Student: The target is a type II toxin-antitoxin system RelE/ParE family toxin from the Terrabacteria group: MSAWRIKVSHEATSALRRLDRNTQERMKKAIDRLGLDPSPGPGKDIRPVHGVEGLLRLRVGDWRILFTLNKLDREVFILAVRPRGQAYRNT

The starting binder is a nanobody: EVQLVESGGGLVQTGDSLRLSCAASGSYFQYYVVAWFRQAPGKQRELVARVDILGDTTYADFAKVRFTISRDTAKQTVYLQMSSLRPEDTAVYYCAVSAGLREYWGQGTQVTVSS

Here is the predicted structure of the unmutated complex.
């Protein structure tokens, strides 16, 4: 049993810092939970992004955390924090 | 599904340079962690170099000075530039990617370094 290492992009870090404190705290807790098990599954708020292989999203209230995984080294890459319904953008 | 095709291997002499390429299928290369591994006869497969989606690189100790990994997201290609090759670098070199929960491997390209 080993936790996944969390890495956060500059975009996601900036977006998190602009959120109010309560929302930041909820997002940080949700991200920490990803480190325990980032896989989609029943009863989880984790879903693949349709049509984009390798991209996943985590629902946290009205926000979405976009992330991907490195299964080879058990890493989670937090890519973006976006409002509900916002279209995906490539990097 | 992702398919990987390595190229650029061959027979070279000690001290030569060689550039390996790995072309990836699909449209979402920017979301992949890409790596090179190698396996010499009778040895375990070992990491050579890796670059993640944030641009962070990791090198095995034997590769830190002589090899450079890079990626070209627009061409969906990862490269391994090898310099100052030695006979102990003789191996099959494999490209690998991690795409979410899935791992994909190429068939490998042979690099042989003669004395």
């Amino acid at each position: 049993m080993s936790a996944w290492r969390i890495k956060v992009s500059h975009e996601a870090t900036s977006a998190l810092r602009r959120l109010d404190r309560n929302t930041q705290e909820r997002m940080k807790k949700a991200i920490d939970r990803l480190g325990l098990d980032p896989s989609p599954g029943p009863g989880k708020d984790i879903r693949p992004v349709h049509g984009v292989e390798g991209l996943l999203r985590l629902r946290v209230g009205d926000w979405r955390i976009l992330f991907t995984l490195n299964k080879l080294d058990r890493e989670v890459f937090i890519l973006a924090v976006r409002p509900r319904g916002q279209a995906y953008r490539n990097t | 599904e992702v398919q990987l095709v390595e190229s650029g291997g061959g027979l070279v002499q000690t001290g030569d340079s060689l550039r390996l390429s790995c072309a990836a299928s699909g449209s979402y290369f920017q979301y992949y962690v890409v790596a090179w591994f190698r396996q010499a006869p009778g040895k375990q497969r070992e990491l050579v170099a890796r670059v993640d989606i944030l641009g962070d690189t990791t090198y095995a100790d034997f590769a830190k000075v002589r090899f450079t990994i890079s990626r070209d997201t627009a061409k969906q290609t990862v490269y391994l530039q090898m310099s100052s090759l030695r006979p102990e670098d003789t191996a099959v070199y494999y490209c690998a990617v991690s795409a979410g929960l899935r791992e994909y491997w190429g068939q490998g390209t042979q690099v042989t370094v003669s004395s």

How does it sit?

Tutor: All the structures and binding outcomes here are computed, and none is measured. Numbering is sequential along each chain, not by an antibody scheme.

The nanobody covers several strands and their adjoining loops. In CDR1, Tyr28 and Tyr31 lie against target Val52. In CDR2, Ile53 and Leu54 meet target Phe77, while salt bridges join Asp52 and Asp56 to target Lys7, and Arg50 to target Asp73. CDR3 runs along the target from Leu69 to Leu72.

Student: What happens with Gly100Leu and Leu101Ile together in CDR3?

Tutor: Gly100 only grazes target Gly54, Thr68, Leu69 and Lys71. Leu101 rests on target Ser39, Pro40 and Leu69, with a backbone hydrogen bond to Lys71. This design ranks lower, and its pose is uncertain. A side chain at 100 may crowd the interface, but the substitutions cannot be judged separately.

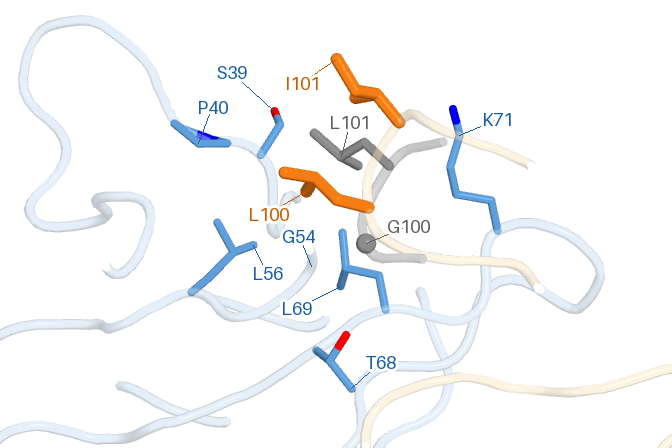
Gly100Leu and Leu101Ile near target Pro40, Thr68, Leu69 and Lys71, with old side chains gray, new ones orange and target residues blue. Throughout, dashed lines are the polar contacts of just the one model drawn; some don't hold up in repeat predictions, and the text doesn't count them.

Student: And Val33Pro in CDR1?

Tutor: Val33 touches target Asn70 and Phe77. Proline is predicted to be harmful, and no reliable pose emerges. Its ring restricts the backbone and removes an amide hydrogen, which could distort CDR1.

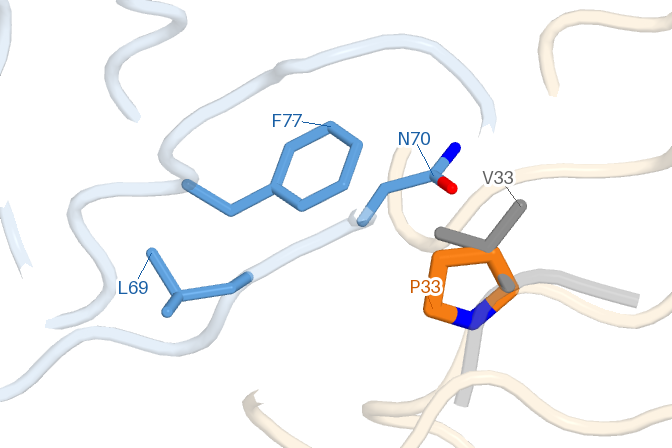
Val33Pro beside target Asn70 and Phe77.

Student: What about Arg102Trp?

Tutor: This CDR3 arginine just brushes target Glu53. Predicted binding is weaker, with no dependable placement. So little contact explains little, though lost charge attraction or added bulk might matter.

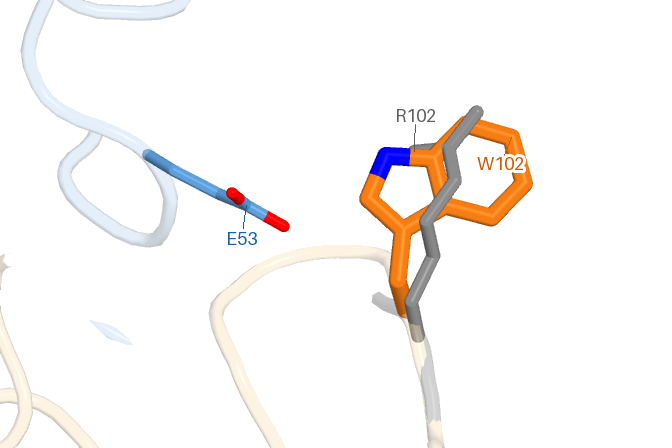
Arg102Trp near target Glu53.

Student: How does Leu101Arg fare?

Tutor: It replaces the leucine lying against target Ser39, Pro40 and Leu69. The design ranks lower and cannot be placed with confidence. A long, charged side chain probably suits this largely nonpolar patch poorly.

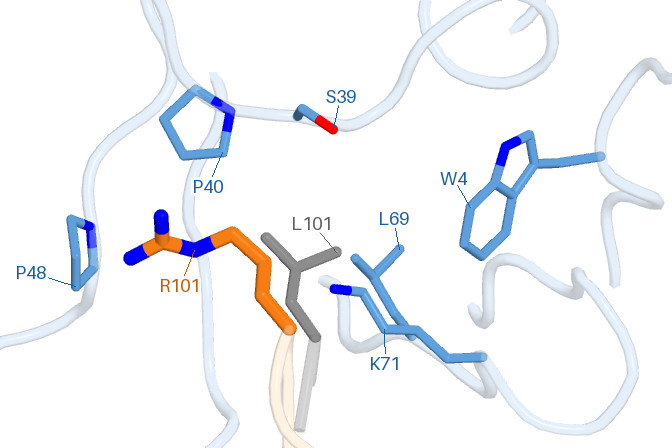
Leu101Arg with target Ser39, Pro40 and Leu69.

Student: And Ile53Arg in CDR2?

Tutor: Ile53 sits on target Phe77 and Leu79. With arginine, predicted binding is weaker and the pose unresolved. The likely cost is putting a charge against hydrophobic side chains.

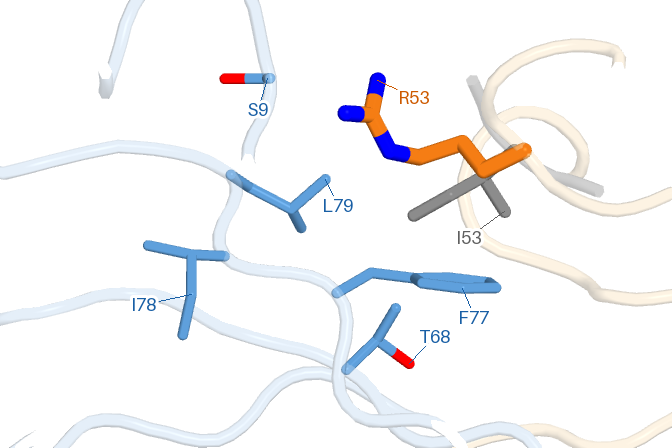
Ile53Arg near target Phe77 and Leu79.

Student: What does Glu103Pro do?

Tutor: Glu103 in CDR3 contacts target Lys71 and Leu72 and hydrogen-bonds to the latter's backbone. The substitution is predicted to be harmful. There is no trustworthy pose to inspect, but proline may force CDR3 into an unsuitable shape.

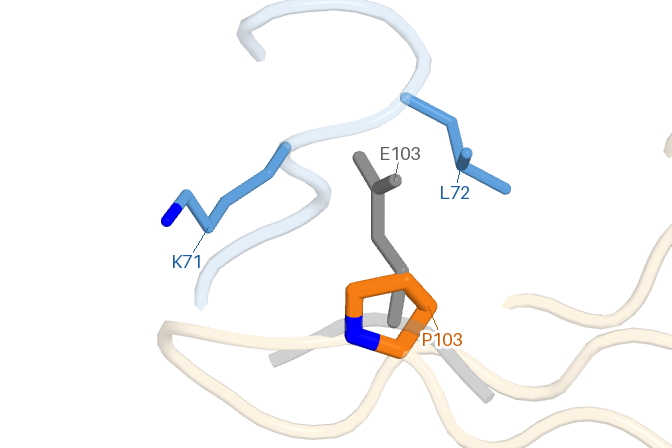
Glu103Pro beside target Lys71 and Leu72.

Student: What about Val34Phe?

Tutor: Val34 in CDR1 makes no lasting contact with the target. The substitution is predicted to be harmless, ranking about level. Phenylalanine makes no steady contact either, which probably explains this. The starting design remains the parent sequence.

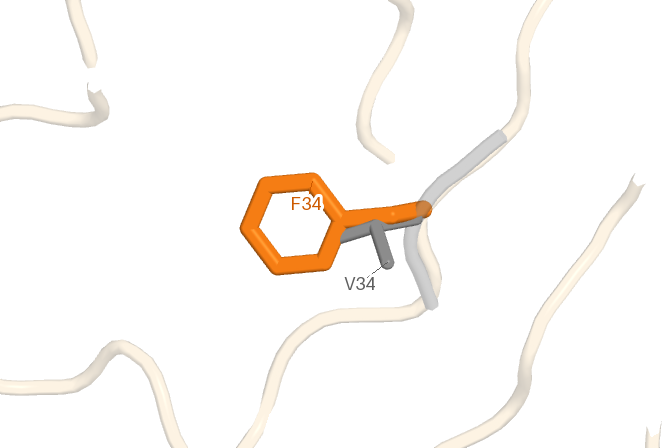
Val34Phe, with no target residue close enough to draw.

Student: And Leu54Phe?

Tutor: Binder Leu54 lies against target Lys7, Ser9 and Phe77. Predicted binding is much stronger, and this becomes the parent sequence. Phenylalanine keeps those contacts and adds target Val8 and Leu79, while binder Tyr28 and Tyr32 gain contact with target Glu53. The broad ring seems to cover the neighboring strands more fully than leucine can.

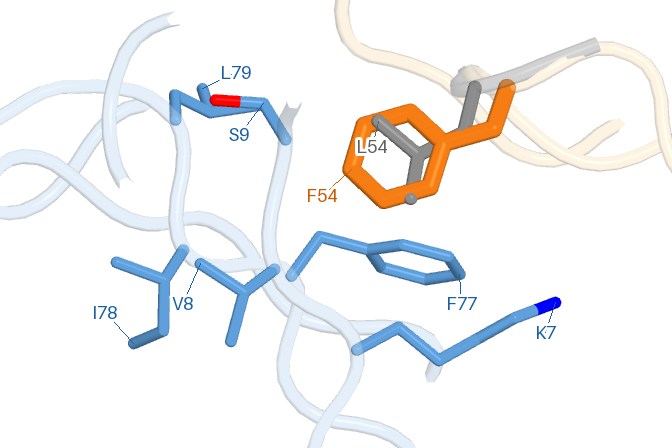
Leu54Phe among target Lys7, Val8, Ser9, Phe77 and Leu79.

Student: How about Tyr32Phe with Gly100Gln?

Tutor: In the parent sequence, CDR1's Tyr32 touches target Glu53, and the Gly100 backbone hydrogen-bonds to target Thr68. The pair ranks far lower, without a credible pose. Glutamine may not fit where the backbone approaches so closely, although the lost tyrosine hydroxyl could contribute.

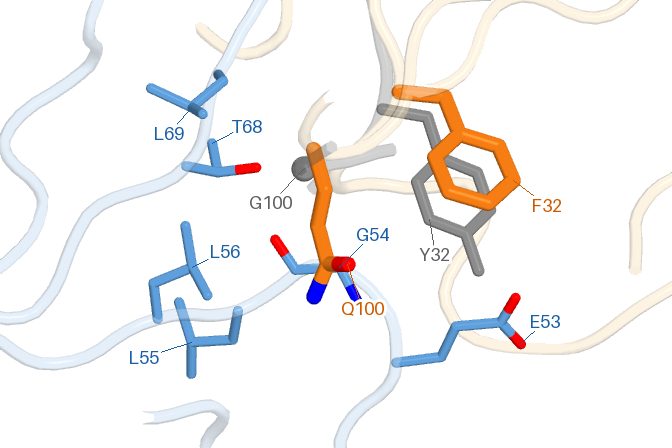
Tyr32Phe and Gly100Gln near target Glu53, Gly54 and Thr68.

Student: And Tyr31Met with Gly100Glu?

Tutor: Tyr31 contacts target Val52, Leu55, Leu79 and Tyr88, hydrogen-bonding to the last, and Gly100 has its bond to target Thr68. Predicted binding is far weaker, and the binder has no settled position. Losing a well-packed ring, adding a charged side chain in a tight space, or both could be responsible.

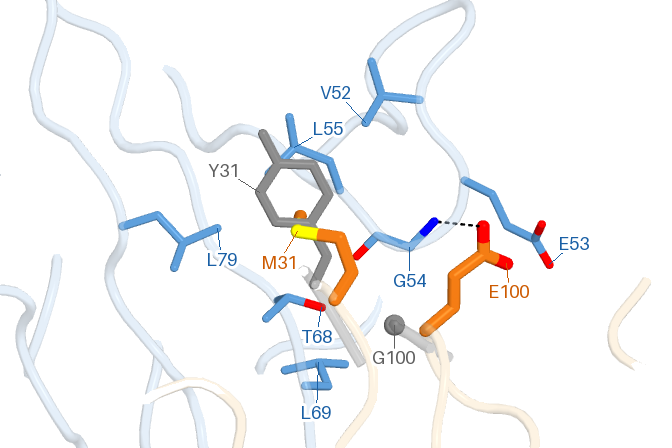
Tyr31Met and Gly100Glu with target Val52, Leu55, Thr68 and Leu79.

Student: What does Val33Thr do?

Tutor: Val33 still meets target Asn70 and Phe77. Threonine is predicted to be helpful and joins Phe54 in the parent sequence. It touches only Asn70, while the backbone of binder Tyr31 gains a hydrogen bond to target Thr68. Threonine is about valine's size but polar, which may suit a neighboring asparagine, though no hydrogen bond between them appears.

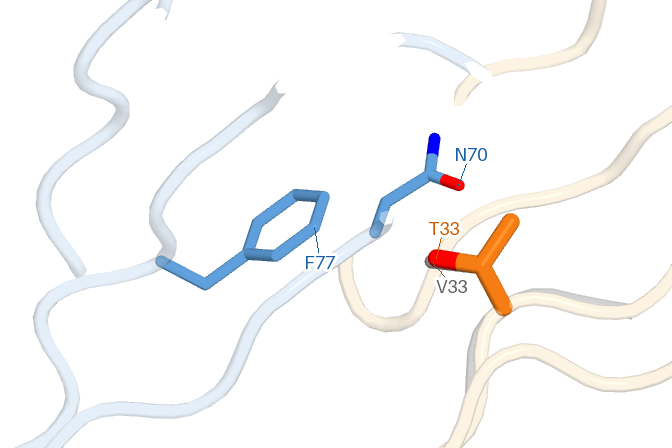
Val33Thr beside target Asn70 and Phe77.

Student: What about Tyr32Phe alone?

Tutor: Tyr32 leans on target Glu53. The design ranks lower, although phenylalanine keeps that contact. The backbone hydrogen bond to target Thr68 passes from binder Tyr31 to Gly100, but the contacts do not clearly explain the decline. Since a pose survives here, Gly100Gln probably contributed to the earlier, larger drop, though the parent sequence differs.

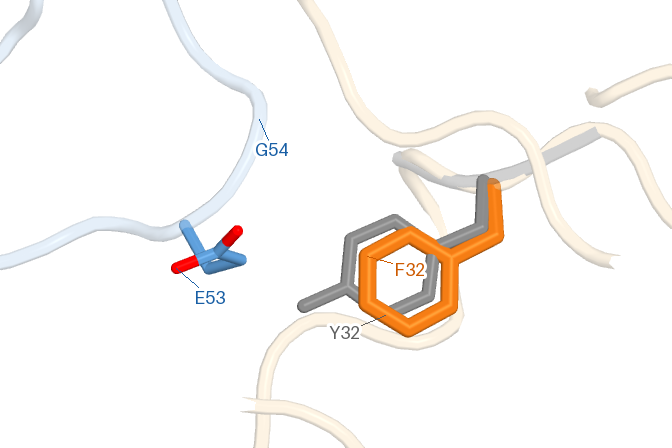
Tyr32Phe near target Glu53 and Gly54.

Student: And Tyr28Val with Arg102His?

Tutor: Tyr28 covers target Gly51, Val52 and Glu53 and hydrogen-bonds to the Gly51 backbone. Arg102 only skims target Glu53 and Lys71. Together, the substitutions are predicted to be harmful. Val28 keeps only Glu53, and His102 stays peripheral. Binder Gly100 gains hydrogen bonds to target Gly54 and Thr68, but Tyr31 loses target Leu55 and Thr68, and Tyr104 loses its packing against target Glu53. Valine's shorter reach is a plausible cause, though histidine may share the blame.

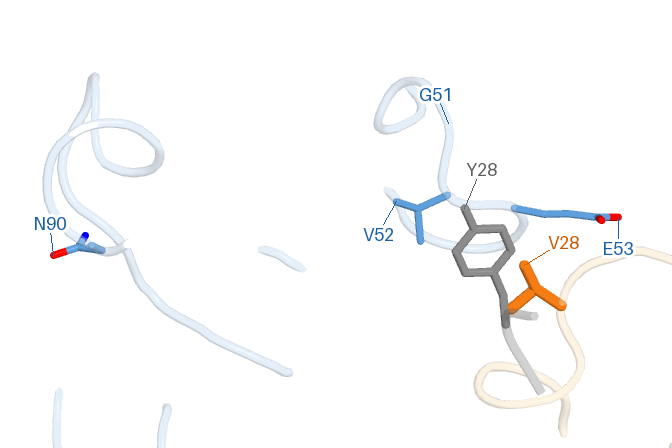
Tyr28Val beside target Gly51, Val52 and Glu53.

Student: How does Leu101Phe fare?

Tutor: Leu101 now rests on target Pro40 and Leu56, with its backbone bonded to target Lys71. Predicted binding is weaker. The ring keeps Pro40 and Leu56 and also reaches target Pro38, Ser39 and Leu69, but the hydrogen bond disappears. Its bulk may displace the CDR3 backbone, so wider contact need not mean a better fit.

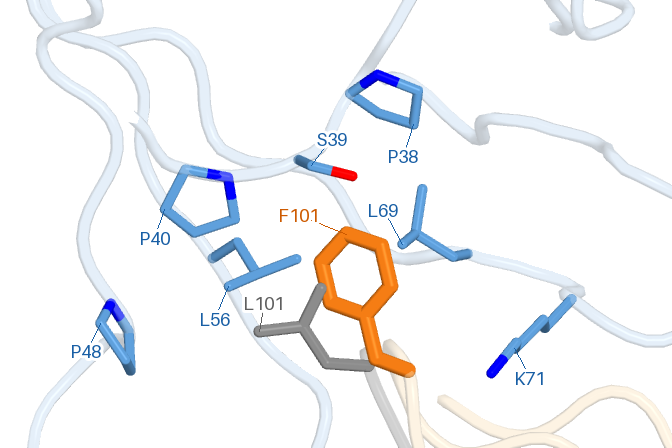
Leu101Phe among target Pro38, Ser39, Pro40, Leu56, Leu69 and Lys71.

Student: What about Thr33Asn with Glu103Val?

Tutor: Thr33 touches target Asn70, and Glu103 touches target Lys71 and Leu72. This design ranks higher and becomes the parent sequence. Asn33 meets both Asn70 and Phe77 on the target, while Val103 keeps only Leu72. The Gly100 backbone gains hydrogen bonds to target Thr68 and Leu69. Meanwhile, binder Tyr31 loses its bond to Thr68, and binder Glu1 and Tyr32 lose their contacts with target Glu53.

Asparagine may combine polarity with useful reach, and valine may suit the nonpolar Leu72 without proline's backbone constraint. Neither can be credited alone.

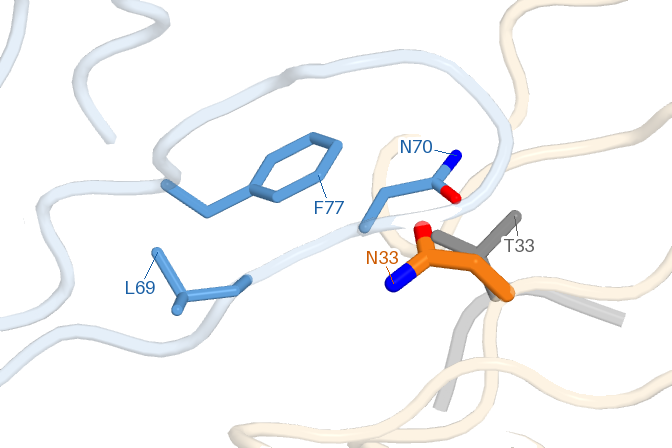
Thr33Asn beside target Leu69, Asn70 and Phe77.

Student: And Arg50Glu with Gly100Thr?

Tutor: Arg50 in CDR2 forms a salt bridge with target Asp73, and the Gly100 backbone bonds to target Gly54, Thr68 and Leu69. Predicted binding is much weaker, with no convincing pose, so the parent sequence stays. Glutamate could repel Asp73, and threonine could obstruct the close backbone approach, but their effects are not separated.

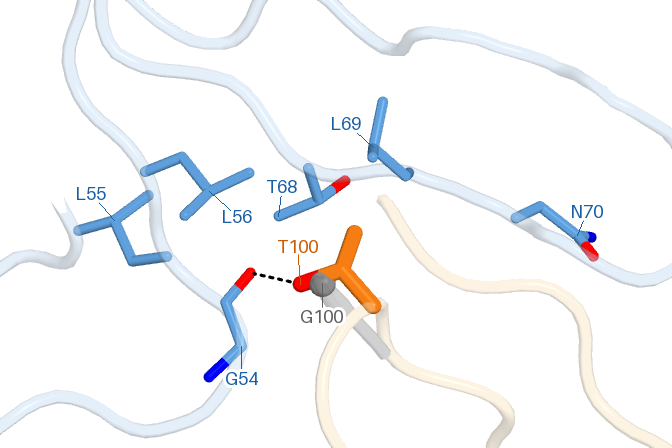
Gly100Thr near target Gly54, Thr68 and Leu69.

Student: Which design ranks highest overall?

Tutor: The one carrying Val33Asn, Leu54Phe and Glu103Val, which has a confidently modelled interface and far stronger predicted binding than the start: EVQLVESGGGLVQTGDSLRLSCAASGSYFQYYNVAWFRQAPGKQRELVARVDIFGDTTYADFAKVRFTISRDTAKQTVYLQMSSLRPEDTAVYYCAVSAGLRVYWGQGTQVTVSS

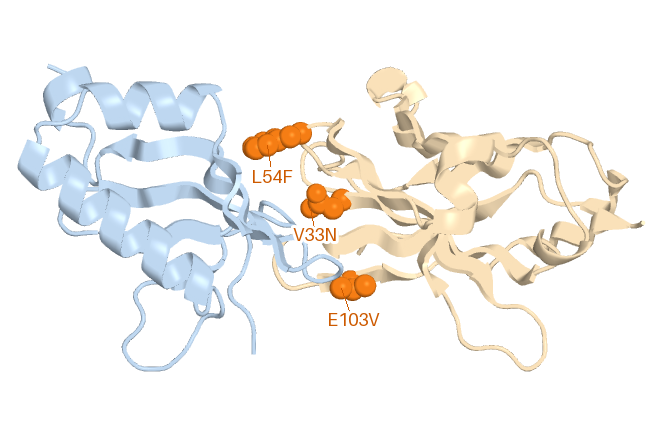
The whole final complex, with the target pale blue, the binder pale orange and side chains that differ from the start as orange spheres.

Student: What does this target want from a binder?

Tutor: The predictions favor hydrophobic cover over target Phe77 and Leu79, above all from phenylalanine at binder position 54, with isoleucine beside it at 53. They favor a small polar side chain at 33, facing target Asn70, and leucine at 101, against target Pro40. Valine at 103 is compatible with target Leu72.

They also favor keeping the binder's Tyr32 and, on evidence from paired substitutions only, Tyr28 and Tyr31 around target Val52, Arg50 opposite target Asp73, and Gly100, whose backbone lies close against the target. Binder Asp52 and Asp56 pair with target Lys7, though no design tests them.

The predictions argue against proline at binder positions 33 and 103, arginine at 53 and 101, phenylalanine at 101 and tryptophan at 102. A side chain at 100 also looks best avoided, since every design that adds one ranks lower and lacks a reliable pose.